Mutations in a nanobody designed against 4a-hydroxytetrahydrobiopterin dehydratase

The target is 4a-hydroxytetrahydrobiopterin dehydratase from the Parcubacteria group.

Target sequence: MSLLNQDEIKNKLKDLPGWQQDEQFLRKEFVFPTFTDAMVFVNEVAQLAEDMNHHPDIEIHHNTVKLSTTTYDLMGVTDKDIEIVKKAQDIEKSIFGDLGRG

Starting nanobody, numbered sequentially along the chain: DVQLVESGGGVVQPGGSLRLSCVASGYSLSRFDVGWYRQAPGKEREKVAHIVSSGYTRYADSAKGRFTISRDESKNTVYLQMNSLRPEDTAAYYCRAYHFALEVDYWGQGTLVTVSS

Predicted starting complex, target first:
């Protein structure tokens, strides 16, 4: 597990809309219709984090959730952070995306 | 690994009810997101309902108010209670279990529901 350089990060984020690099963190804000929906998302991300043994910072402001991920031991972005980003986006799409085109 | 077996399909009159079961073996469904899908002849497969590991449920517009998805952890089973059935509900119904961290995707073989007079 090693730090990704800026070109690698840019390439890995090209298909992941709304994710931005802020120093050593990858961050995205998620907005939900209700507080209950936000908490459903948070709980699914928490389960993902436990299963991966890699934990983002999670901020909850009513119906808005901000995820921030980094590899603290290396003070930067690794493939583990990209994995969290990708799977969190998959969770949002799967749970709150359009039904019927599944 | 995980094996999903659907049951409870059959022939029923319009307005009737059926309860589909999806029983898992080999692994606990407690950490899986589970959905029911259906496919009528000549149509695309569509998600009807799902239940996430935390218990949150969602339904397609066509199913709201008539169908209920639920989980019985002690039996490792997910149910779809279908009430007020209509001919348009005629389809093969499939159970799907997905685990986001492991990225594993399991499907059952399906159970046939026919709603006709």
């Amino acid at each position: 597990m090693s730090l990704l350089n800026q070109d690698e990060i840019k390439n890995k984020l090209k298909d992941l809309p709304g994710w931005q690099q802020d120093e050593q963190f990858l961050r995205k804000e998620f907005v939900f219709p209700t507080f209950t929906d936000a908490m459903v998302f948070v709980n699914e991300v928490a389960q993902l984090a436990e299963d991966m043994n890699h934990h983002p910072d999670i901020e909850i402001h009513h119906n808005t959730v901000k995820l921030s991920t980094t590899t603290y031991d290396l003070m930067g972005v690794t493939d583990k952070d990209i994995e969290i980003v990708k799977k969190a986006q998959d969770i949002e799409k799967s749970i709150f995306g359009d039904l019927g085109r599944g | 690994d995980v094996q999903l077996v659907e049951s409870g399909g059959g022939v029923v009159q319009p307005g009737g009810s059926l309860r589909l079961s999806c029983v898992a073996s080999g692994y606990s469904l407690s950490r899986f997101d589970v959905g029911w899908y259906r496919q009528a002849p000549g149509k695309e497969r569509e998600k009807v309902a799902h239940i996430v590991s935390s218990g949150y449920t969602r339904y397609a517009d066509s199913a709201k108010g008539r169908f209920t998805i639920s989980r019985d952890e002690s039996k490792n089973t997910v149910y779809l209670q279908m009430n007020s059935l209509r001919p348009e509900d005629t389809a093969a119904y499939y159970c799907r279990a997905y685990h986001f961290a492991l990225e594993v995707d399991y499907w059952g073989q399906g159970t046939l529901v026919t709603v006709s007079s």

All structures and binding effects described here are computed predictions rather than measurements.

Trial 1 mutates binder arginine 31 to isoleucine, serine 54 to alanine and phenylalanine 100 to tryptophan. On the target, Arg31 forms a salt bridge with Asp51, the Ser54 backbone hydrogen-bonds to Glu44, and Phe100 rests against helical Asp90, Ile91 and Ser94. The variant ranks far worse, so the starting design remains the parent, the best design so far. No reliable complex is predicted. A lost charge pair or an oversized ring could be responsible, but the effects cannot be separated.

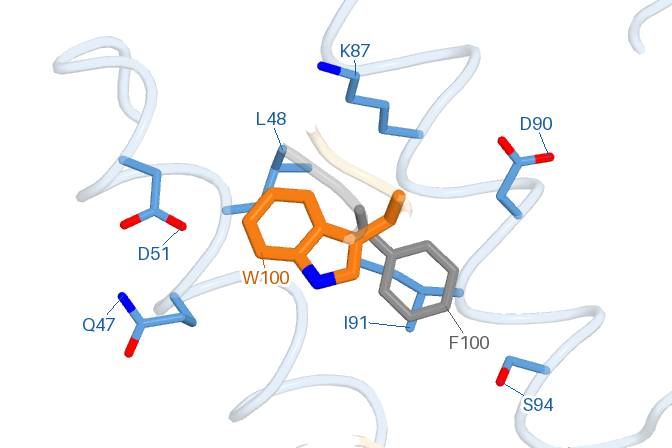
Phenylalanine 100 to tryptophan near target Asp90, Ile91 and Ser94, with the old side chain gray, the new one orange and target residues blue. Only one of the repeated predictions is pictured each time, with dashes for its possible hydrogen bonds; the text counts only contacts that most of the models share.

Trial 2 changes histidine 99 to asparagine in CDR3, where the histidine only grazes target Asp51. Predicted affinity falls, and the mutation is dropped. The variant cannot be placed with confidence, and so marginal a contact does not explain the loss.

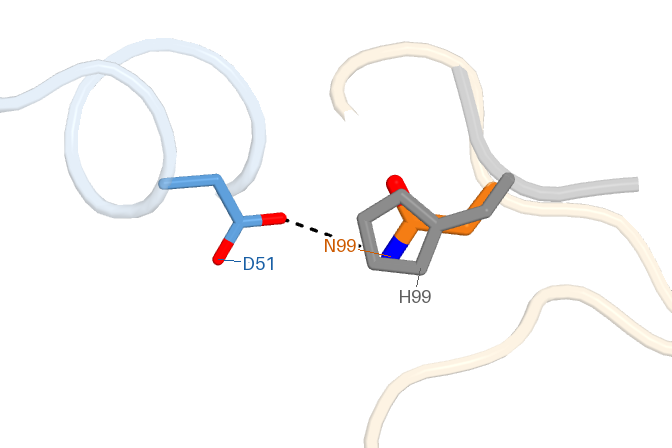
Histidine 99 to asparagine, with target Asp51.

Trial 3 changes glutamate 103 to serine. This CDR3 glutamate lies against target Lys87 and near the like charge of target Asp90. The ranking is about the same, and the parent stays. Ser103 hardly reaches Lys87, so reduced repulsion may offset reduced packing.

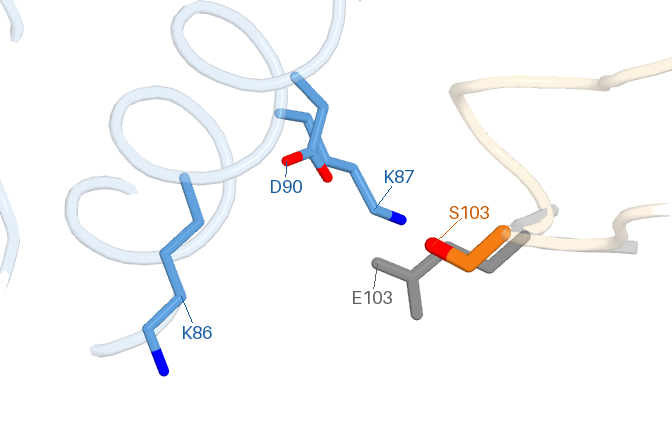
Glutamate 103 to serine, with target Lys86, Lys87 and Asp90.

Trial 4 mutates arginine 58 to tryptophan in CDR2. The arginine hydrogen-bonds to the backbone of target Ile95 and Gly97 and contacts Ile95, Phe96 and Leu99, where a helix gives way to a loop. The variant is far inferior by the score and is discarded. Its binding geometry is uncertain, but a rigid indole probably cannot reproduce arginine's reach and multiple hydrogen bonds.

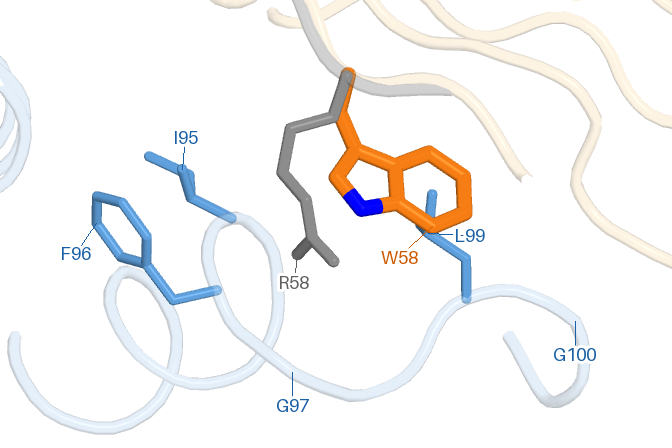
Arginine 58 to tryptophan, overlaid on the parent's pose, with target Ile95, Phe96, Gly97 and Leu99.

Trial 5 changes valine 52 to threonine, at a CDR2 site touching target Glu44 and Ile95. Predicted affinity rises, and this design becomes the parent. Thr52 keeps both contacts and adds a hydrogen bond to Glu44, suggesting that a hydroxyl on a valine-sized side chain suits this partly polar spot. Changes elsewhere may also matter: binder Arg58 gains a salt bridge with target Asp37, while binder Ser53, Ser54 and Arg58 each lose a hydrogen bond.

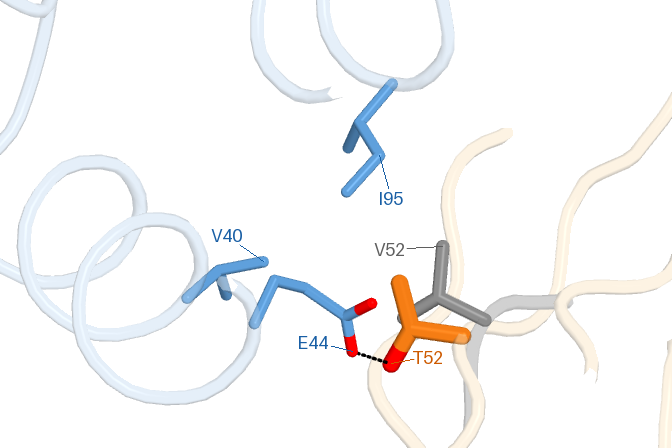
Valine 52 to threonine, with target Val40, Glu44 and Ile95.

Trial 6 combines aspartate 33 to histidine, threonine 52 to valine and phenylalanine 100 to tyrosine. In the parent, Asp33 of CDR1 sits near the like-charged target Glu44, Thr52 bonds to that glutamate, and Phe100 covers target Asp90, Ile91 and Ser94. The combination ranks worse and is not kept. His33 reaches target Ile95 and Tyr100 hydrogen-bonds to Ser94, but the Thr52 bond and the bridge from binder Arg58 to target Asp37 disappear. Undoing the previous gain may account for the decline, leaving the other mutations unresolved.

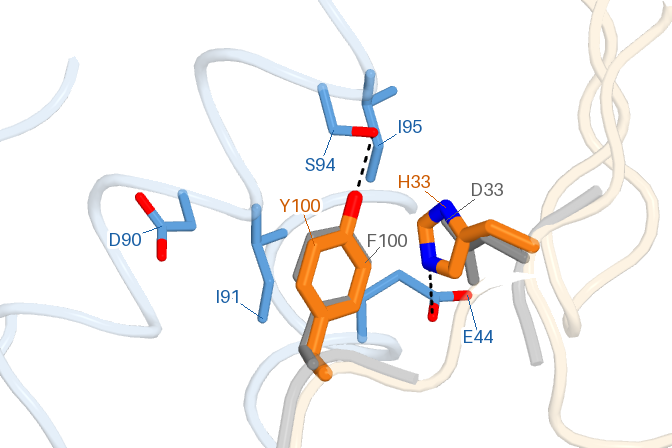
Phenylalanine 100 to tyrosine and aspartate 33 to histidine, with target Glu44, Asp90, Ile91, Ser94 and Ile95.

Trial 7 mutates serine 53 to tyrosine, tyrosine 56 to tryptophan and phenylalanine 100 to leucine. Ser53 hydrogen-bonds to target Glu44, Tyr56 bonds to target Asp37 and touches Val40, and Phe100 lies on the helix around target Ile91. Predicted affinity falls sharply, leaving the parent in place. No dependable arrangement emerges; the larger CDR2 rings may crowd the interface and sacrifice hydrogen bonds, though Leu100 could also contribute.

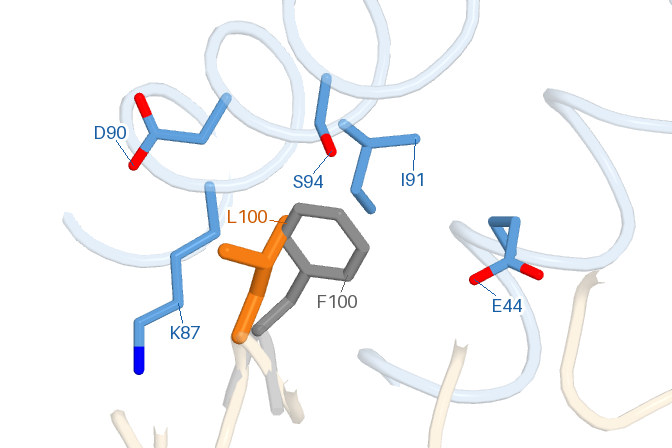
Phenylalanine 100 to leucine, with target Asp90, Ile91 and Ser94.

Trial 8 changes tyrosine 98 to lysine in CDR3, where the tyrosine makes only glancing contact with target Asp90. The variant ranks far better and is the new parent. Lys98 forms a salt bridge with Asp90, and this charge pairing is the likely source of the gain. Binder Ser53 also regains a hydrogen bond to target Gln47, while binder Thr52 loses its bond to target Glu44 and its contact with Ile95.

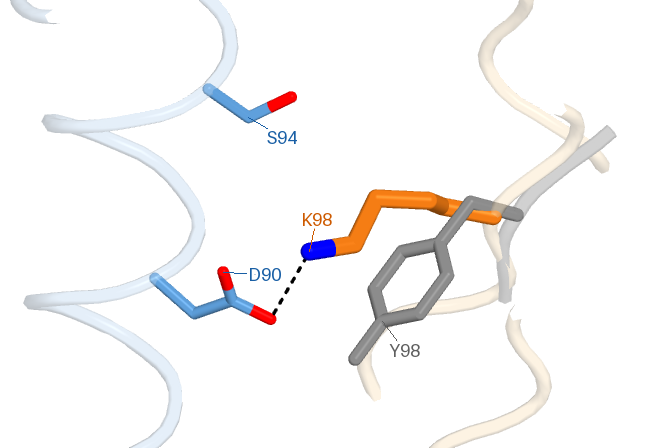
Tyrosine 98 to lysine, with target Asp90 and Ser94.

Trial 9 combines aspartate 33 to leucine, histidine 99 to asparagine and glutamate 103 to serine. Asp33 is close to target Glu44, His99 skims target Asp51, and Glu103 leans on target Lys87. The result is superior by the score, and all three mutations carry forward. Leu33 nestles against target Ser94 and Ile95, and binder His50 gains a hydrogen bond to the Ile95 backbone, whereas Asn99 and Ser103 make little contact. Exchanging repulsion for nonpolar packing at position 33 is a plausible cause, since neither companion mutation helped alone earlier, but Leu33 is not tested separately.

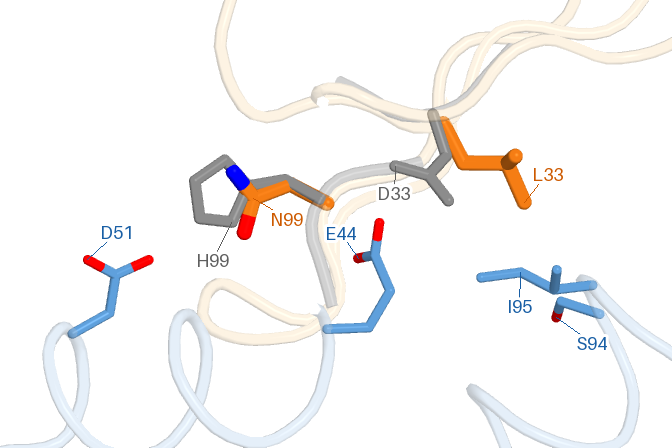
Aspartate 33 to leucine and histidine 99 to asparagine, with target Glu44, Asp51, Ser94 and Ile95.

Trial 10 mutates serine 54 to asparagine, tyrosine 59 to leucine and phenylalanine 100 to leucine. The first two lightly touch target Glu44 and Leu99, respectively, while Phe100 spans target Asp90, Ile91, Ser94 and Ile95. This variant ranks far worse and is set aside. Asn54 and Leu59 remain peripheral, but Leu100 no longer packs against Asp90 or Ile95, making loss of the ring the likeliest, though unisolated, cause.

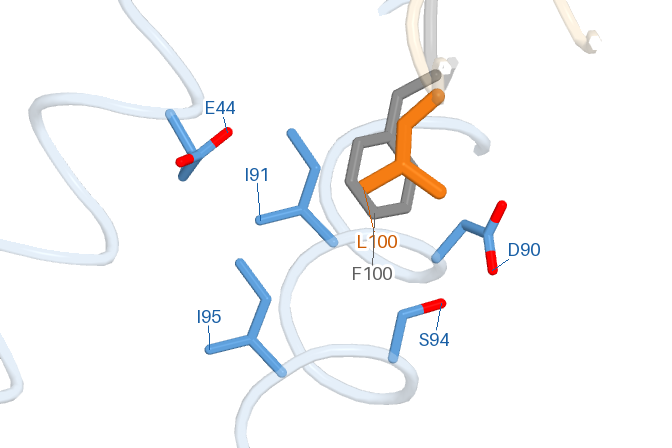
Phenylalanine 100 to leucine, with target Asp90, Ile91, Ser94 and Ile95.

Trial 11 changes serine 103 to glycine, removing a side chain that just brushes target Lys87. Predicted affinity is essentially unchanged, and the parent is retained. Gly103 has no persistent target contact, consistent with a position that contributes little.

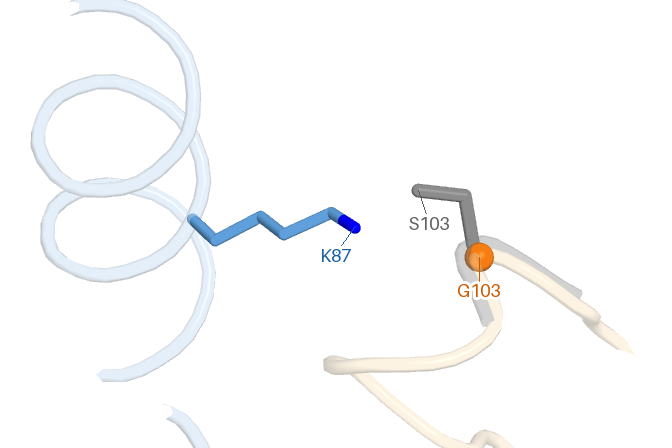
Serine 103 to glycine, with target Lys87.

Trial 12 mutates arginine 58 to leucine. The arginine now hydrogen-bonds to the backbone of target Ile95, Phe96 and Gly97 and lies against Phe96 and Leu99. The variant is inferior by the score, so arginine stays. Leu58 retains only the Leu99 contact, suggesting that nonpolar packing cannot replace the backbone hydrogen bonds.

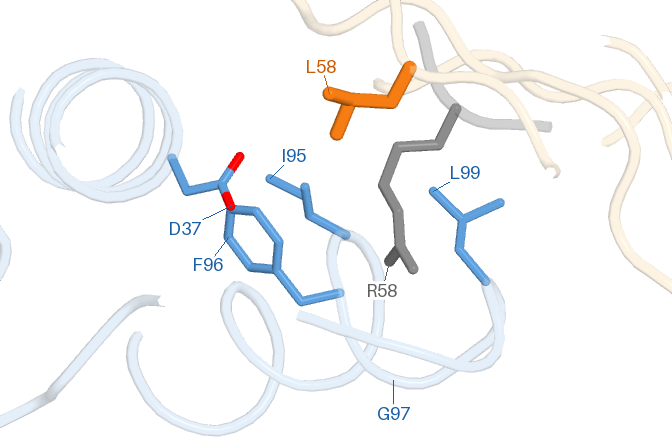
Arginine 58 to leucine, with target Ile95, Phe96, Gly97 and Leu99.

Trial 13 combines tyrosine 56 to leucine, arginine 58 to isoleucine and alanine 101 to aspartate. Tyr56 bonds to target Asp37 and contacts Val40, Ile95 and Phe96; Arg58 holds the target backbone; and Ala101 touches target Asp51 while its backbone bonds to target Lys87. Predicted affinity falls steeply, and none is kept. The binder shifts, and Leu56 and Ile58 lack their predecessors' hydrogen bonds. Asp101 gains a salt bridge with Lys87 but lies near the acidic target residues Asp51 and Glu83. Lost bonds and new repulsion may both contribute.

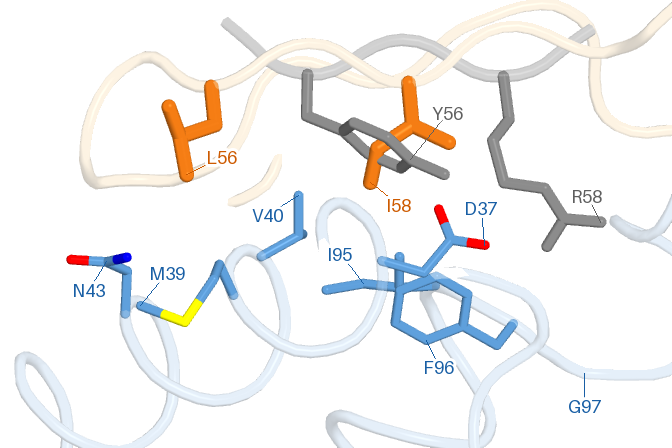
Arginine 58 to isoleucine and tyrosine 56 to leucine, with target Asp37, Val40, Asn43, Ile95 and Phe96.

Trial 14 mutates serine 53 to glycine, arginine 58 to threonine and phenylalanine 100 to isoleucine. These residues engage target Gln47, the backbone from Ile95 to Gly97, and the helix face from Asp90 to Ile95, respectively. The design ranks far worse than the parent, which stands. Gly53 and Thr58 scarcely meet the target, Ile100 trades target Ser94 and Ile95 for Lys87, and binder His50 also loses Ile95. The decline probably reflects several losses together.

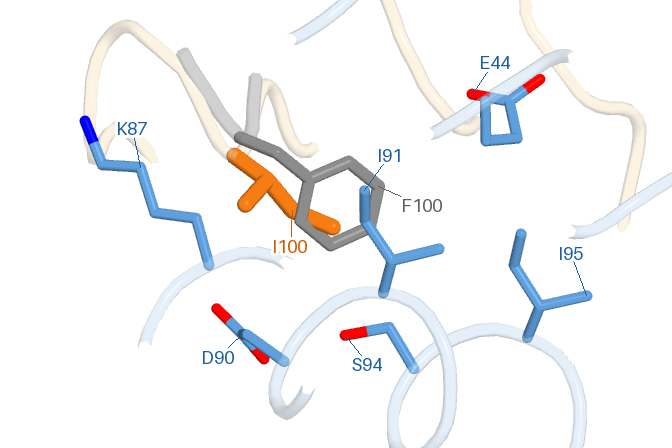
Phenylalanine 100 to isoleucine, with target Lys87, Asp90, Ile91, Ser94 and Ile95.

Trial 15 changes threonine 57 to alanine, at a CDR2 position without lasting target contact. The two designs are comparable by the score, and threonine is kept. Ala57 likewise makes no stable contact, which presumably explains the tolerance.

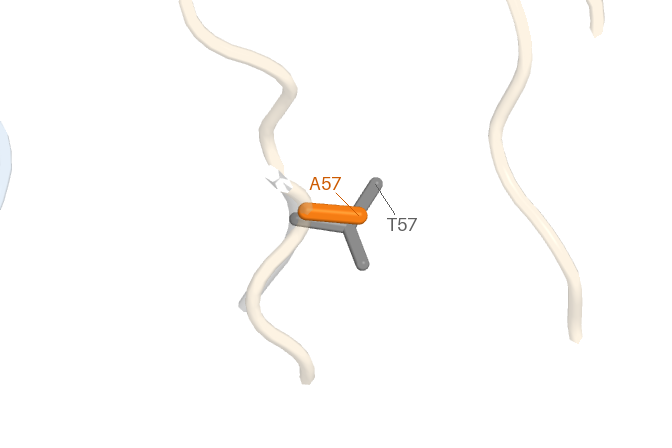
Threonine 57 to alanine, with no target residue close enough to draw.

Trial 16 mutates phenylalanine 100 to threonine, replacing the ring that covers target Asp90, Ile91, Ser94 and Ile95. Predicted affinity falls, and the parent is unchanged. Thr100 touches target Lys87, Asp90 and Ile91 and hydrogen-bonds to Asp90, but misses Ser94 and Ile95. The added bond apparently does not repay the lost packing.

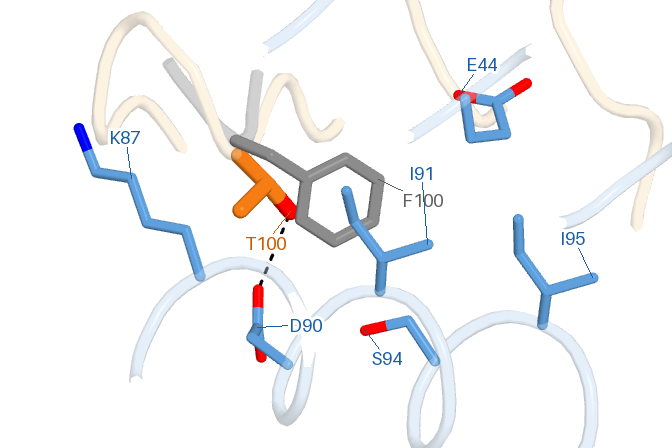
Phenylalanine 100 to threonine, with target Lys87, Asp90, Ile91, Ser94 and Ile95.

Trial 17 changes lysine 98 to serine. The lysine pairs with target Asp90 and hydrogen-bonds to target Ser94. The variant ranks worse and is not adopted. Ser98 makes no sustained contact, supporting the inference that this position needs both length and positive charge.

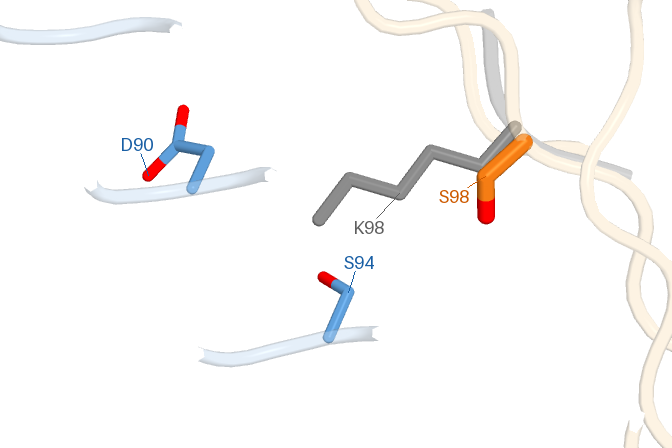
Lysine 98 to serine, with target Asp90 and Ser94.

The best design overall comes from trial 9. It carries Leu33, Thr52, Lys98, Asn99 and Ser103, ranks far better than the start and has a confidently predicted interface.

Final sequence: DVQLVESGGGVVQPGGSLRLSCVASGYSLSRFLVGWYRQAPGKEREKVAHITSSGYTRYADSAKGRFTISRDESKNTVYLQMNSLRPEDTAAYYCRAKNFALSVDYWGQGTLVTVSS

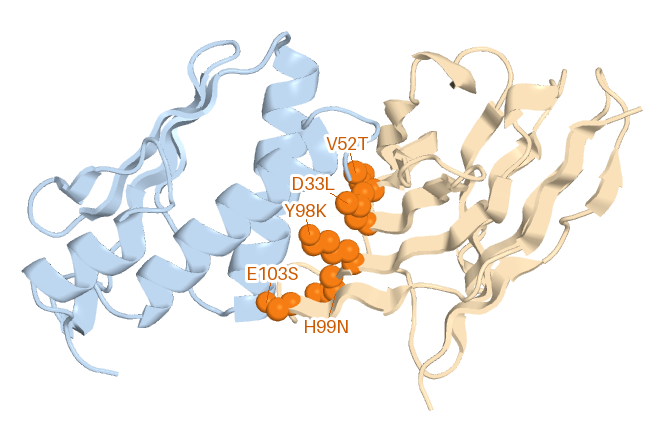
The final complex, with the target pale blue, the binder pale orange and side chains that differ from the start as orange spheres.

The predictions favor a binder that engages the target helix around Asp90 to Phe96 and the loop after it. Single mutations give the clearest support to three binder residues: a long, positive Lys98 opposite target Asp90, Arg58 donating hydrogen bonds to the target backbone from Ile95 to Gly97, and an aromatic Phe100 across the helix face. Threonine is preferred to valine at binder position 52, although its hydrogen bond does not persist. With less certainty, a nonpolar Leu33 is preferred to an acid near target Glu44.

The modelled interface also pairs binder Arg31 with target Asp51, binder His50 with target Ile95, binder Ser53 with target Gln47, binder Tyr56 with target Asp37 and the backbone of binder Ala101 with target Lys87, though none of these residues is mutated alone. Binder positions 57 and 103 tolerate smaller side chains. The predictions disfavor replacing Arg58 with a hydrophobic residue, trading Lys98 for a short neutral one or shrinking Phe100. Combined mutations suggest, more tentatively, avoiding larger rings at positions 53, 56 and 100 and a negative charge at position 101.